Biochemist: The target is bacterial holo-[acyl-carrier-protein] synthase, whose residues go unprefixed: MIIGIGSDLIDIRRIEKTLARHGSRFTERVFTERERAKAESRKRQADTYAKRFAAKEACSKALGTGLSHGVFWRDMEVINLPSGKPTMSLTNGAEVRLQSMMPEGMKAVVHLSITDEYPMAQAFVIIEAVPA

The starting antibody Fv, with heavy (H:) and light (L:) chains each numbered sequentially, is: VH: EVQLVESGGGLVQPGGSLRLSCAASGFTDYFVMIHWVRQAPGKGLEWVAYIFLISSSTSYADSVKGRFTISADTSKNTAYLQMNSLRAEDTAVYYCARSDVLDDHPFGFEYWGQGTLVTVSS VL: DIQMTQSPSSLSASVGDRVTITCRASQSIFNFLAWYQQKPGKAPKLLIYSATSLMSGVPSRFSGSRSGTDFTLTISSLQPEDFATYYCQQDFDNTLTFGQGTKVEIK

Predicted starting complex, target first:
């Protein structure tokens, strides 16, 4: 049962400018250590950062809250399943919000799709409730 | 130095439309939120909407949802509030405000304009 | 929306008095509450963020505290420039809401 959907489209060039202006102040505030390690291992770091940022924005929309202190960027981590498929791991306020959306006896499955074609990056998030 | 100047206020009839502008100086950063906050005469503050410039993500108070649209033109360092289907209760001084999302107070309204008056009356 | 119930709506006090203003959230907002000061004809000024942290340049006579969903702004020794209206605001949710305000007047 689909209980939330969100999407986000971002201009990678805005992420490039933000990286140039703020550096680690931006990356450390918004991204986890694991996400930063992934992005910084890439030739075009800004593309990876932009995709991760778009994923977090899309996730916050799927939660129905948008970005806030209660649902913050670092609490919505982009990770890979053992298969290599990207998904999101929610903690703290984001996890609390996610659980509040679940019907009794159900668990959440977060689906993430990410793409880019310079200068744009896009993410889609679907939150599904399935039997626990 | 961050400075915000609102414009576009005035007298409008119920059901009418008006567009407010918030011109910012020193406005070159995408990691900011621009807010509109209104205050009816003799009344308290009411947050209206924000736009997060990096993603153009928006949020609206329930009282204005569907009638007001916030937008920004970053090339002009200007945010806008399009107000449609105006009602008498929309009469207020409208402030724009800015939050620097990478600061220790990421959603605090640190910078404010002087306000522009909107009067909705027949 | 998260409702912020502020009390009192007004108070009278003398210079040197200790003033306490309270704000109650309708649900948990953790420490994500701000306090603003507004003087007549002026835009509001951010005083306190994260319930207890003073903005740069705010006098140390101002302090904020939290107990659960109850928040308090305290002015330890009221000064002439502190006569104003004070607002709490939650910034936990992306639909930000203010309390109705507390007017602090000269007795």
């Amino acid at each position: 049962m689909i209980i939330g959907i969100g999407s986000d489209l971002i201009d990678i060039r805005r992420i490039e400018k933000t990286l140039a202006r703020h550096g680690s102040r931006f990356t450390e505030r918004v991204f986890t250590e694991r996400e930063r390690a992934k992005a910084e291992s890439r030739k075009r770091q800004a593309d990876t950062y932009a995709k991760r940022f778009a994923a977090k924005e899309a996730c916050s929309k799927a939660l129905g809250t948008g970005l806030s202190h209660g649902v913050f960027w670092r609490d919505m981590e982009v990770i890979n399943l053992p298969s290599g498929k990207p998904t999101m791991s929610l903690t703290n306020g984001a996890e609390v919000r996610l659980q509040s959306m679940m019907p009794e006896g159900m668990k959440a499955v977060v689906h993430l799709s990410i793409t880019d074609e310079y200068p744009m990056a896009q993410a889609f998030v679907i939150i599904e409730a399935v039997p626990a | 130095e961050v400075q915000l100047v609102e414009s576009g206020g005035g007298l409008v009839q119920p059901g009418g439309s008006l567009r407010l502008s918030c011109a910012a100086s020193g406005f070159t950063d995408y990691f900011v939120m621009i807010h509109w906050v209104r205050q009816a005469p003799g009344k308290g503050l009411e947050w209206v909407a924000y736009i997060f410039l990096i993603s153009s993500s928006t949020s609206y108070a329930d009282s204005v949802k569907g009638r007001f649209t916030i937008s920004a033109d970053t090339s002009k360092n200007t945010a806008y509030l399009q107000m449609n289907s105006l009602r008498a209760e929309d009469t207020a001084v409208y402030y724009c405000a800015r939050s620097d999302v990478l600061d220790d107070h990421p959603f605090g309204f640190e910078y404010w304009g002087q306000g522009t008056l909107v009067t909705v009356s027949s | 929306d998260i409702q912020m119930t502020q009390s009192p709506s007004s108070l009278s006090a003398s210079v040197g008095d200790r003033v306490t203003i309270t704000c109650r959230a309708s649900q948990s907002i953790f420490n994500f509450l701000a306090w603003y000061q507004q003087k007549p004809g002026k835009a509001p000024k951010l005083l306190i963020y994260s319930a207890t942290s003073l903005m740069s340049g705010v006098p140390s006579r101002f302090s904020g505290s939290r107990s659960g969903t109850d928040f308090t702004l305290t002015i330890s020794s009221l000064q002439p420039e502190d006569f104003a209206t004070y607002y709490c605001q939650q910034d936990f949710d992306n639909t930000l809401t203010f309390g109705q305000g507390t007017k602090v007047e000269i007795k």

Structural biologist: Every structure and outcome here is predicted, and no binding measurements are involved.

Biochemist: What happens in the first step, H:D29N + H:L102H?

Structural biologist: The calculation strongly disfavors it. Originally, H:D29 forms a salt bridge with the target's R21, while H:L102 rests against the helical residues H22, F26 and R29. The variant cannot be placed reliably. Losing the charge or putting a polar ring beside F26 could be responsible.

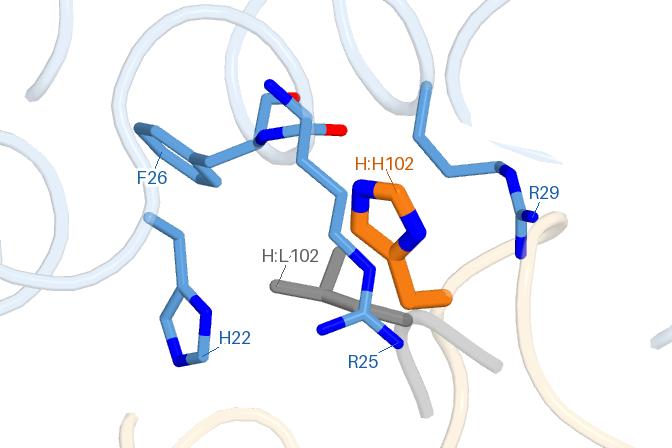
H:L102H overlaid on the earlier pose near H22, R25, F26 and R29, with the old side chain gray, the new one orange and target residues blue. Here and below, any dashes link polar atoms that lie close in one sampled model; some don't hold up in repeat predictions, and the text doesn't count them.

Biochemist: And H:F31R?

Structural biologist: It is heavily disfavored. H:F31, in CDR-H1, nestles among T18, F26, V30, F53 and W73, and with arginine no dependable binding mode emerges. This largely hydrophobic pocket probably cannot accommodate a charge.

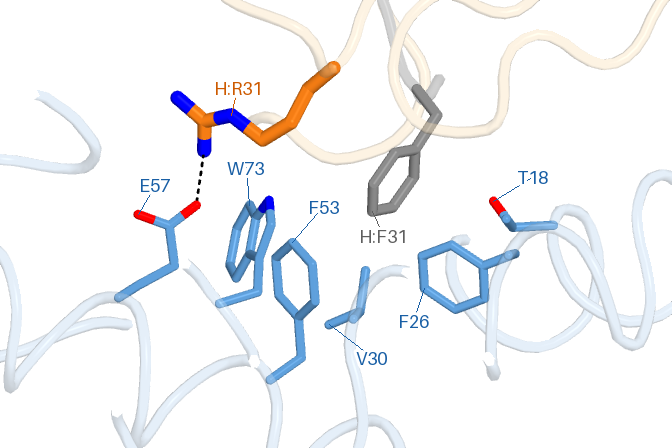
H:F31R with T18, F26, V30, F53, E57 and W73.

Biochemist: What about H:S55G + L:F92L?

Structural biologist: The calculation is essentially indifferent, so the starting design stays. Glycine gives up serine's hydrogen bond to E57 and only grazes I10. Leucine keeps the main-chain hydrogen bonds from CDR-L3 to the target's S68, H69 and G70 loop, which may explain why a smaller side chain is tolerated.

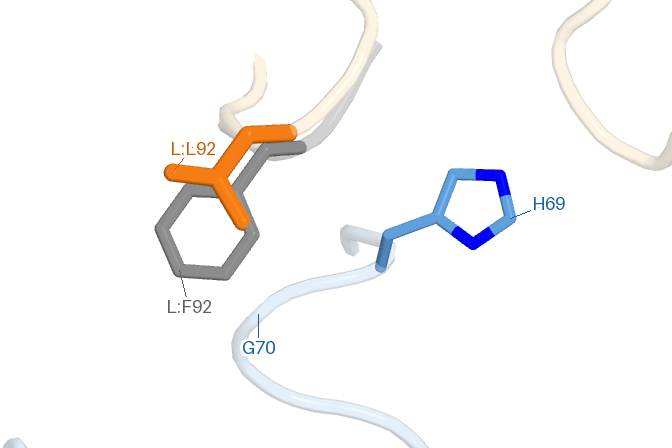
L:F92L beside H69 and G70.

Biochemist: How does L:F32S fare?

Structural biologist: It comes out about even and is not kept. The CDR-L1 phenylalanine leans on H69; serine still touches it and adds a hydrogen bond. Nearby contacts reshuffle, with gains and losses, so the ring seems dispensable here.

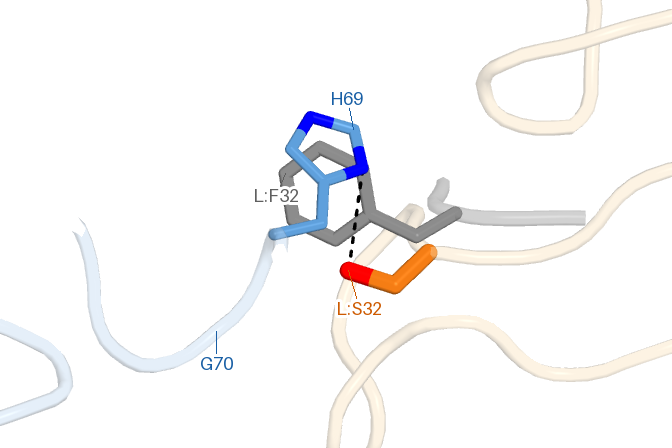
L:F32S beside H69 and G70.

Biochemist: Next is H:D103S + L:F92Y.

Structural biologist: This pair is favored and becomes the best design so far. Serine in CDR-H3 loses the salt bridge to R25 but retains the backbone hydrogen bond to R29. Tyrosine preserves the main-chain bonds to the loop and lies against G70, with less contact to H69. These contacts don't explain the gain, and neither substitution can claim it alone.

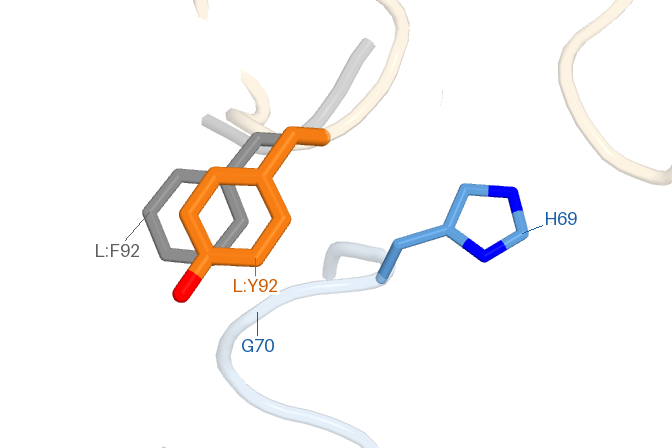
L:F92Y beside H69 and G70.

Biochemist: On that background, what does H:Y50R + H:S55N do?

Structural biologist: The calculation favors it, and both CDR-H2 substitutions carry forward. H:Y50 only brushed L67, and arginine finds no consistent partner in this model. Asparagine keeps serine's hydrogen bond to E57, adds one to D8, and sits against D8 and I10 on the target's strand. A longer, neutral amide plausibly suits these acidic groups, though arginine may contribute too.

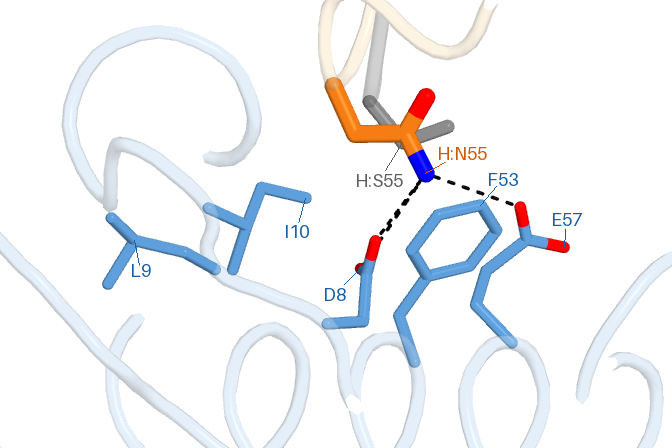
H:S55N with D8, L9, I10, F53 and E57.

Biochemist: And H:V101Y + L:N94H?

Structural biologist: That is disfavored relative to the best design so far. Tyrosine, like valine, contacts W73 and bonds to R29 through its backbone, so the extra bulk finds no new partner. Histidine loses the hydrogen bond from L:N94 to the T65 backbone and merely skims T65 and S68. That loss may matter, as may the neighboring H:L102 losing its backbone bond to R29.

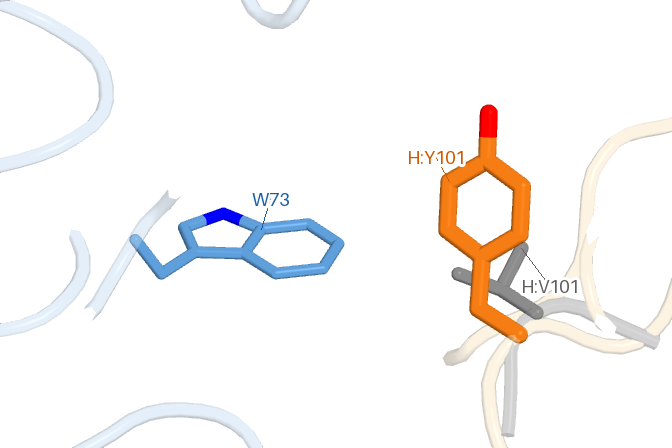
H:V101Y beside W73.

Biochemist: What comes of H:Y30R + L:F32Y?

Structural biologist: It is disfavored by a wide margin. H:Y30 lies along R14 and K17, whereas arginine brings a positive charge close to R14. Repulsion could explain why H:L53 also loses its backbone bond to R14 and H:I54 slips off I15. The light-chain tyrosine reaches G70, where phenylalanine had no lasting contact in this background, and H:D104 gains a salt bridge to R29, but these evidently don't compensate.

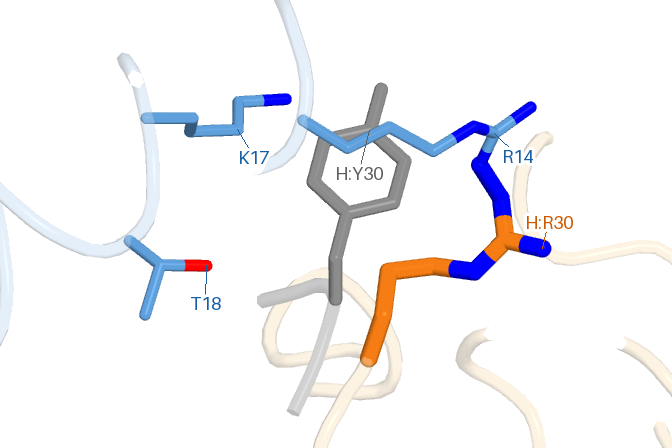
H:Y30R with R14, K17 and T18.

Biochemist: How about H:F52H + L:Y92Q?

Structural biologist: The calculation strongly disfavors this step. H:F52 had rested against F53 and W73, and L:Y92 against H69, but the variant's placement is too uncertain to read contacts. Since leucine was tolerated at L:92, I suspect the more polar ring at H:52, although glutamine could also be at fault.

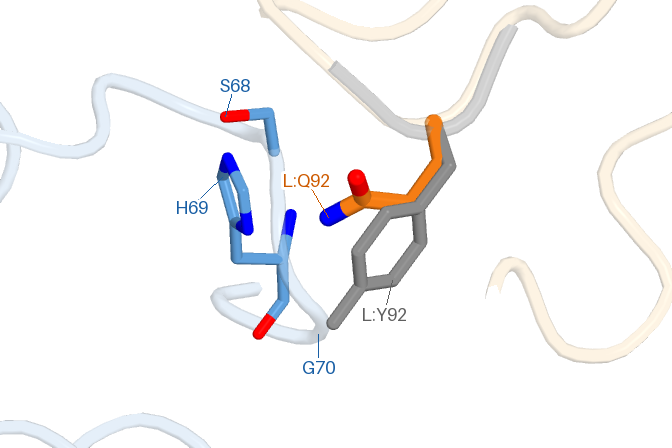
L:Y92Q overlaid on the earlier pose near S68, H69 and G70.

Biochemist: Then H:F31S + H:L102E?

Structural biologist: It is sharply disfavored. Both original side chains touch F26, from the pocket and from its edge, and the variant yields no trustworthy complex. Serine would leave the pocket largely empty. Glutamate might pair with R25 or R29, but would also put a charge beside F26.

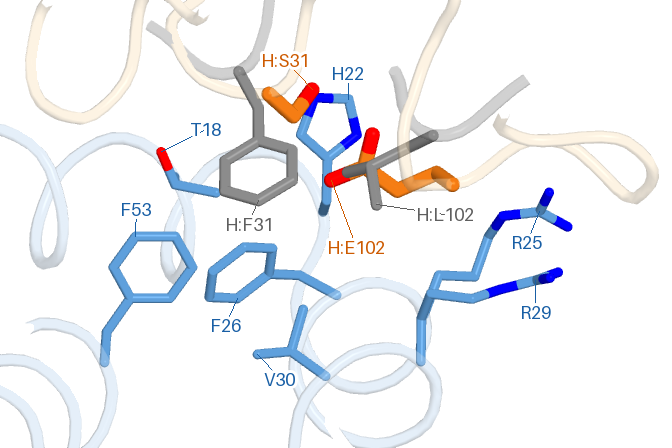
H:F31S + H:L102E with T18, H22, R25, F26, R29, V30 and F53.

Biochemist: What does H:V101P do?

Structural biologist: It is favored by the calculation and joins the best design so far. Proline keeps valine's contact with W73 and its backbone bond to R29. H:L102 loses its own bond to R29, as it did with tyrosine at H:101, so that loss need not be costly. No new contact explains the gain; proline may stiffen CDR-H3 in a suitable shape.

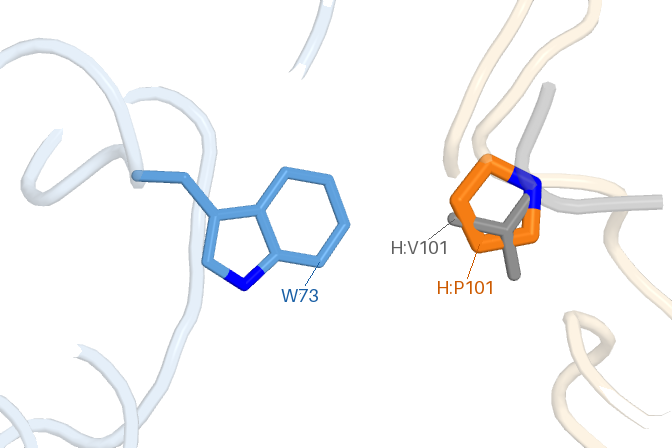
H:V101P beside W73.

Biochemist: With proline in place, how does H:F52I + H:L102F do?

Structural biologist: The pair is heavily disfavored. Isoleucine fails to maintain the contacts H:F52 made with F53 and W73. Phenylalanine at H:102 keeps leucine's partners and adds V30, yet elsewhere the salt bridge from H:D29 to R21 disappears. Either the missing ring at H:52 or the added bulk at H:102 may unsettle the fit.

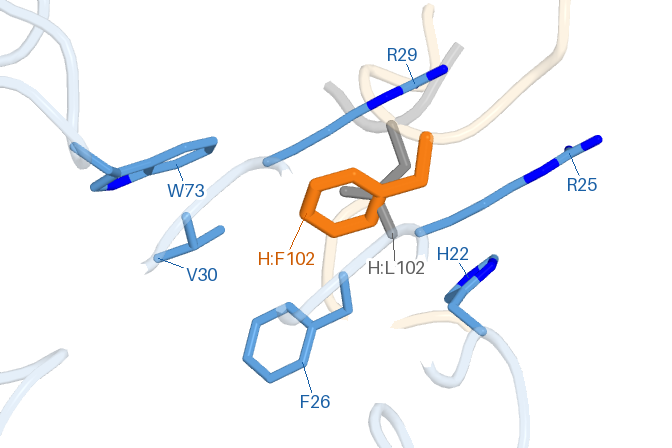
H:L102F with H22, R25, F26, R29, V30 and W73.

Biochemist: And H:F31I + H:L102F?

Structural biologist: The calculation strongly disfavors that too. Isoleucine touches T18, H22 and F26 but misses V30, F53 and W73. The new phenylalanine shifts toward V30 and W73, abandoning leucine's contacts with H22 and R25. A ring arriving from CDR-H3 apparently cannot replace the one from CDR-H1.

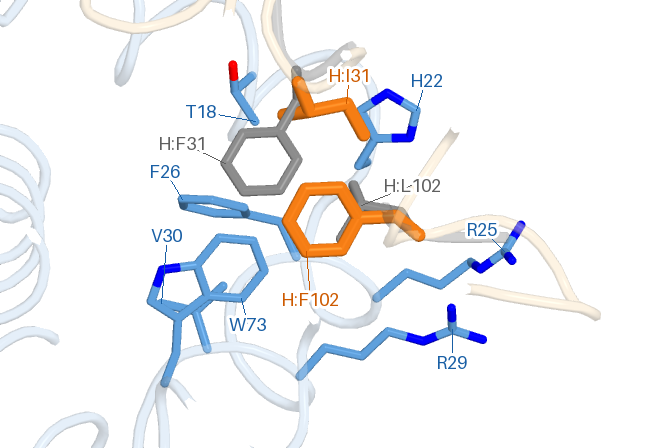
H:F31I + H:L102F with T18, H22, R25, F26, R29, V30 and W73.

Biochemist: What about H:F31L + L:N94T?

Structural biologist: It is disfavored, though less severely. Leucine retains T18, F26 and F53 but falls short of V30 and W73. Threonine preserves the hydrogen bond to the T65 backbone and adds one to S68, while losing asparagine's snug fit against T65 and G66. An underfilled pocket is a likely cause, but the pair leaves that unproven.

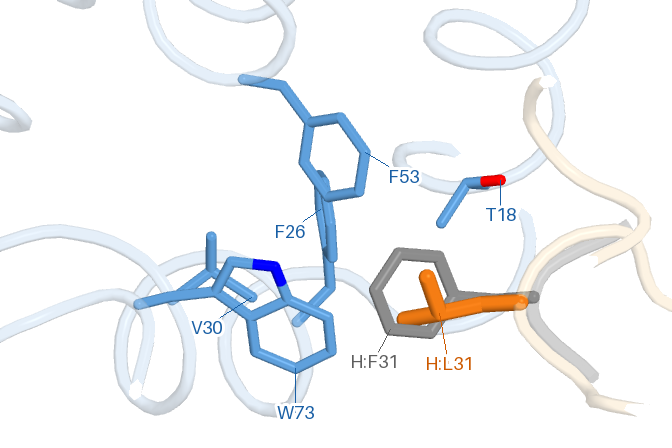
H:F31L with T18, F26, V30, F53 and W73.

Biochemist: Which design is best overall?

Structural biologist: The one carrying H:Y50R + H:S55N + H:V101P + H:D103S + L:F92Y, which the calculation strongly favors over the start. Its interface is confidently predicted, and in this model H:R50 hydrogen-bonds to the L67 backbone.

Its sequence is: VH: EVQLVESGGGLVQPGGSLRLSCAASGFTDYFVMIHWVRQAPGKGLEWVARIFLINSSTSYADSVKGRFTISADTSKNTAYLQMNSLRAEDTAVYYCARSDPLSDHPFGFEYWGQGTLVTVSS VL: DIQMTQSPSSLSASVGDRVTITCRASQSIFNFLAWYQQKPGKAPKLLIYSATSLMSGVPSRFSGSRSGTDFTLTISSLQPEDFATYYCQQDYDNTLTFGQGTKVEIK

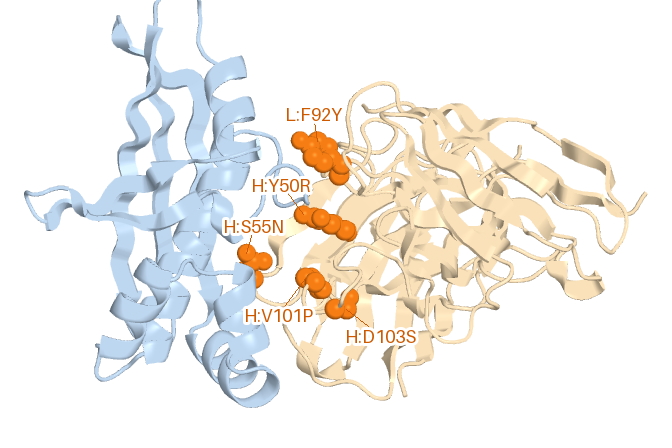
The final complex, with the target pale blue, the binder pale orange and side chains that differ from the start as orange spheres.

Biochemist: So what does this target want from a binder?

Structural biologist: The predictions favor a hydrophobic center: phenylalanine at H:31 filling the pocket around F26, V30, F53 and W73, with phenylalanine at H:52 and leucine at H:102 alongside, and compact proline at H:101 against W73. Around it, they favor aspartate at H:29 facing R21, tyrosine at H:30 along R14 and K17, and asparagine at H:55 reaching D8 and E57, accompanied by arginine at H:50. The light chain holds the target's loop through the backbone of L:92 and the asparagine at L:94, while the ring at L:32 and the charge at H:103 appear expendable.

They argue against charged or smaller residues at H:31, polar or bulkier ones at H:102, giving up phenylalanine at H:52, and positive charge beside R14. Most of these preferences rest on paired substitutions; the clearest individual evidence is for proline at H:101 and against arginine at H:31.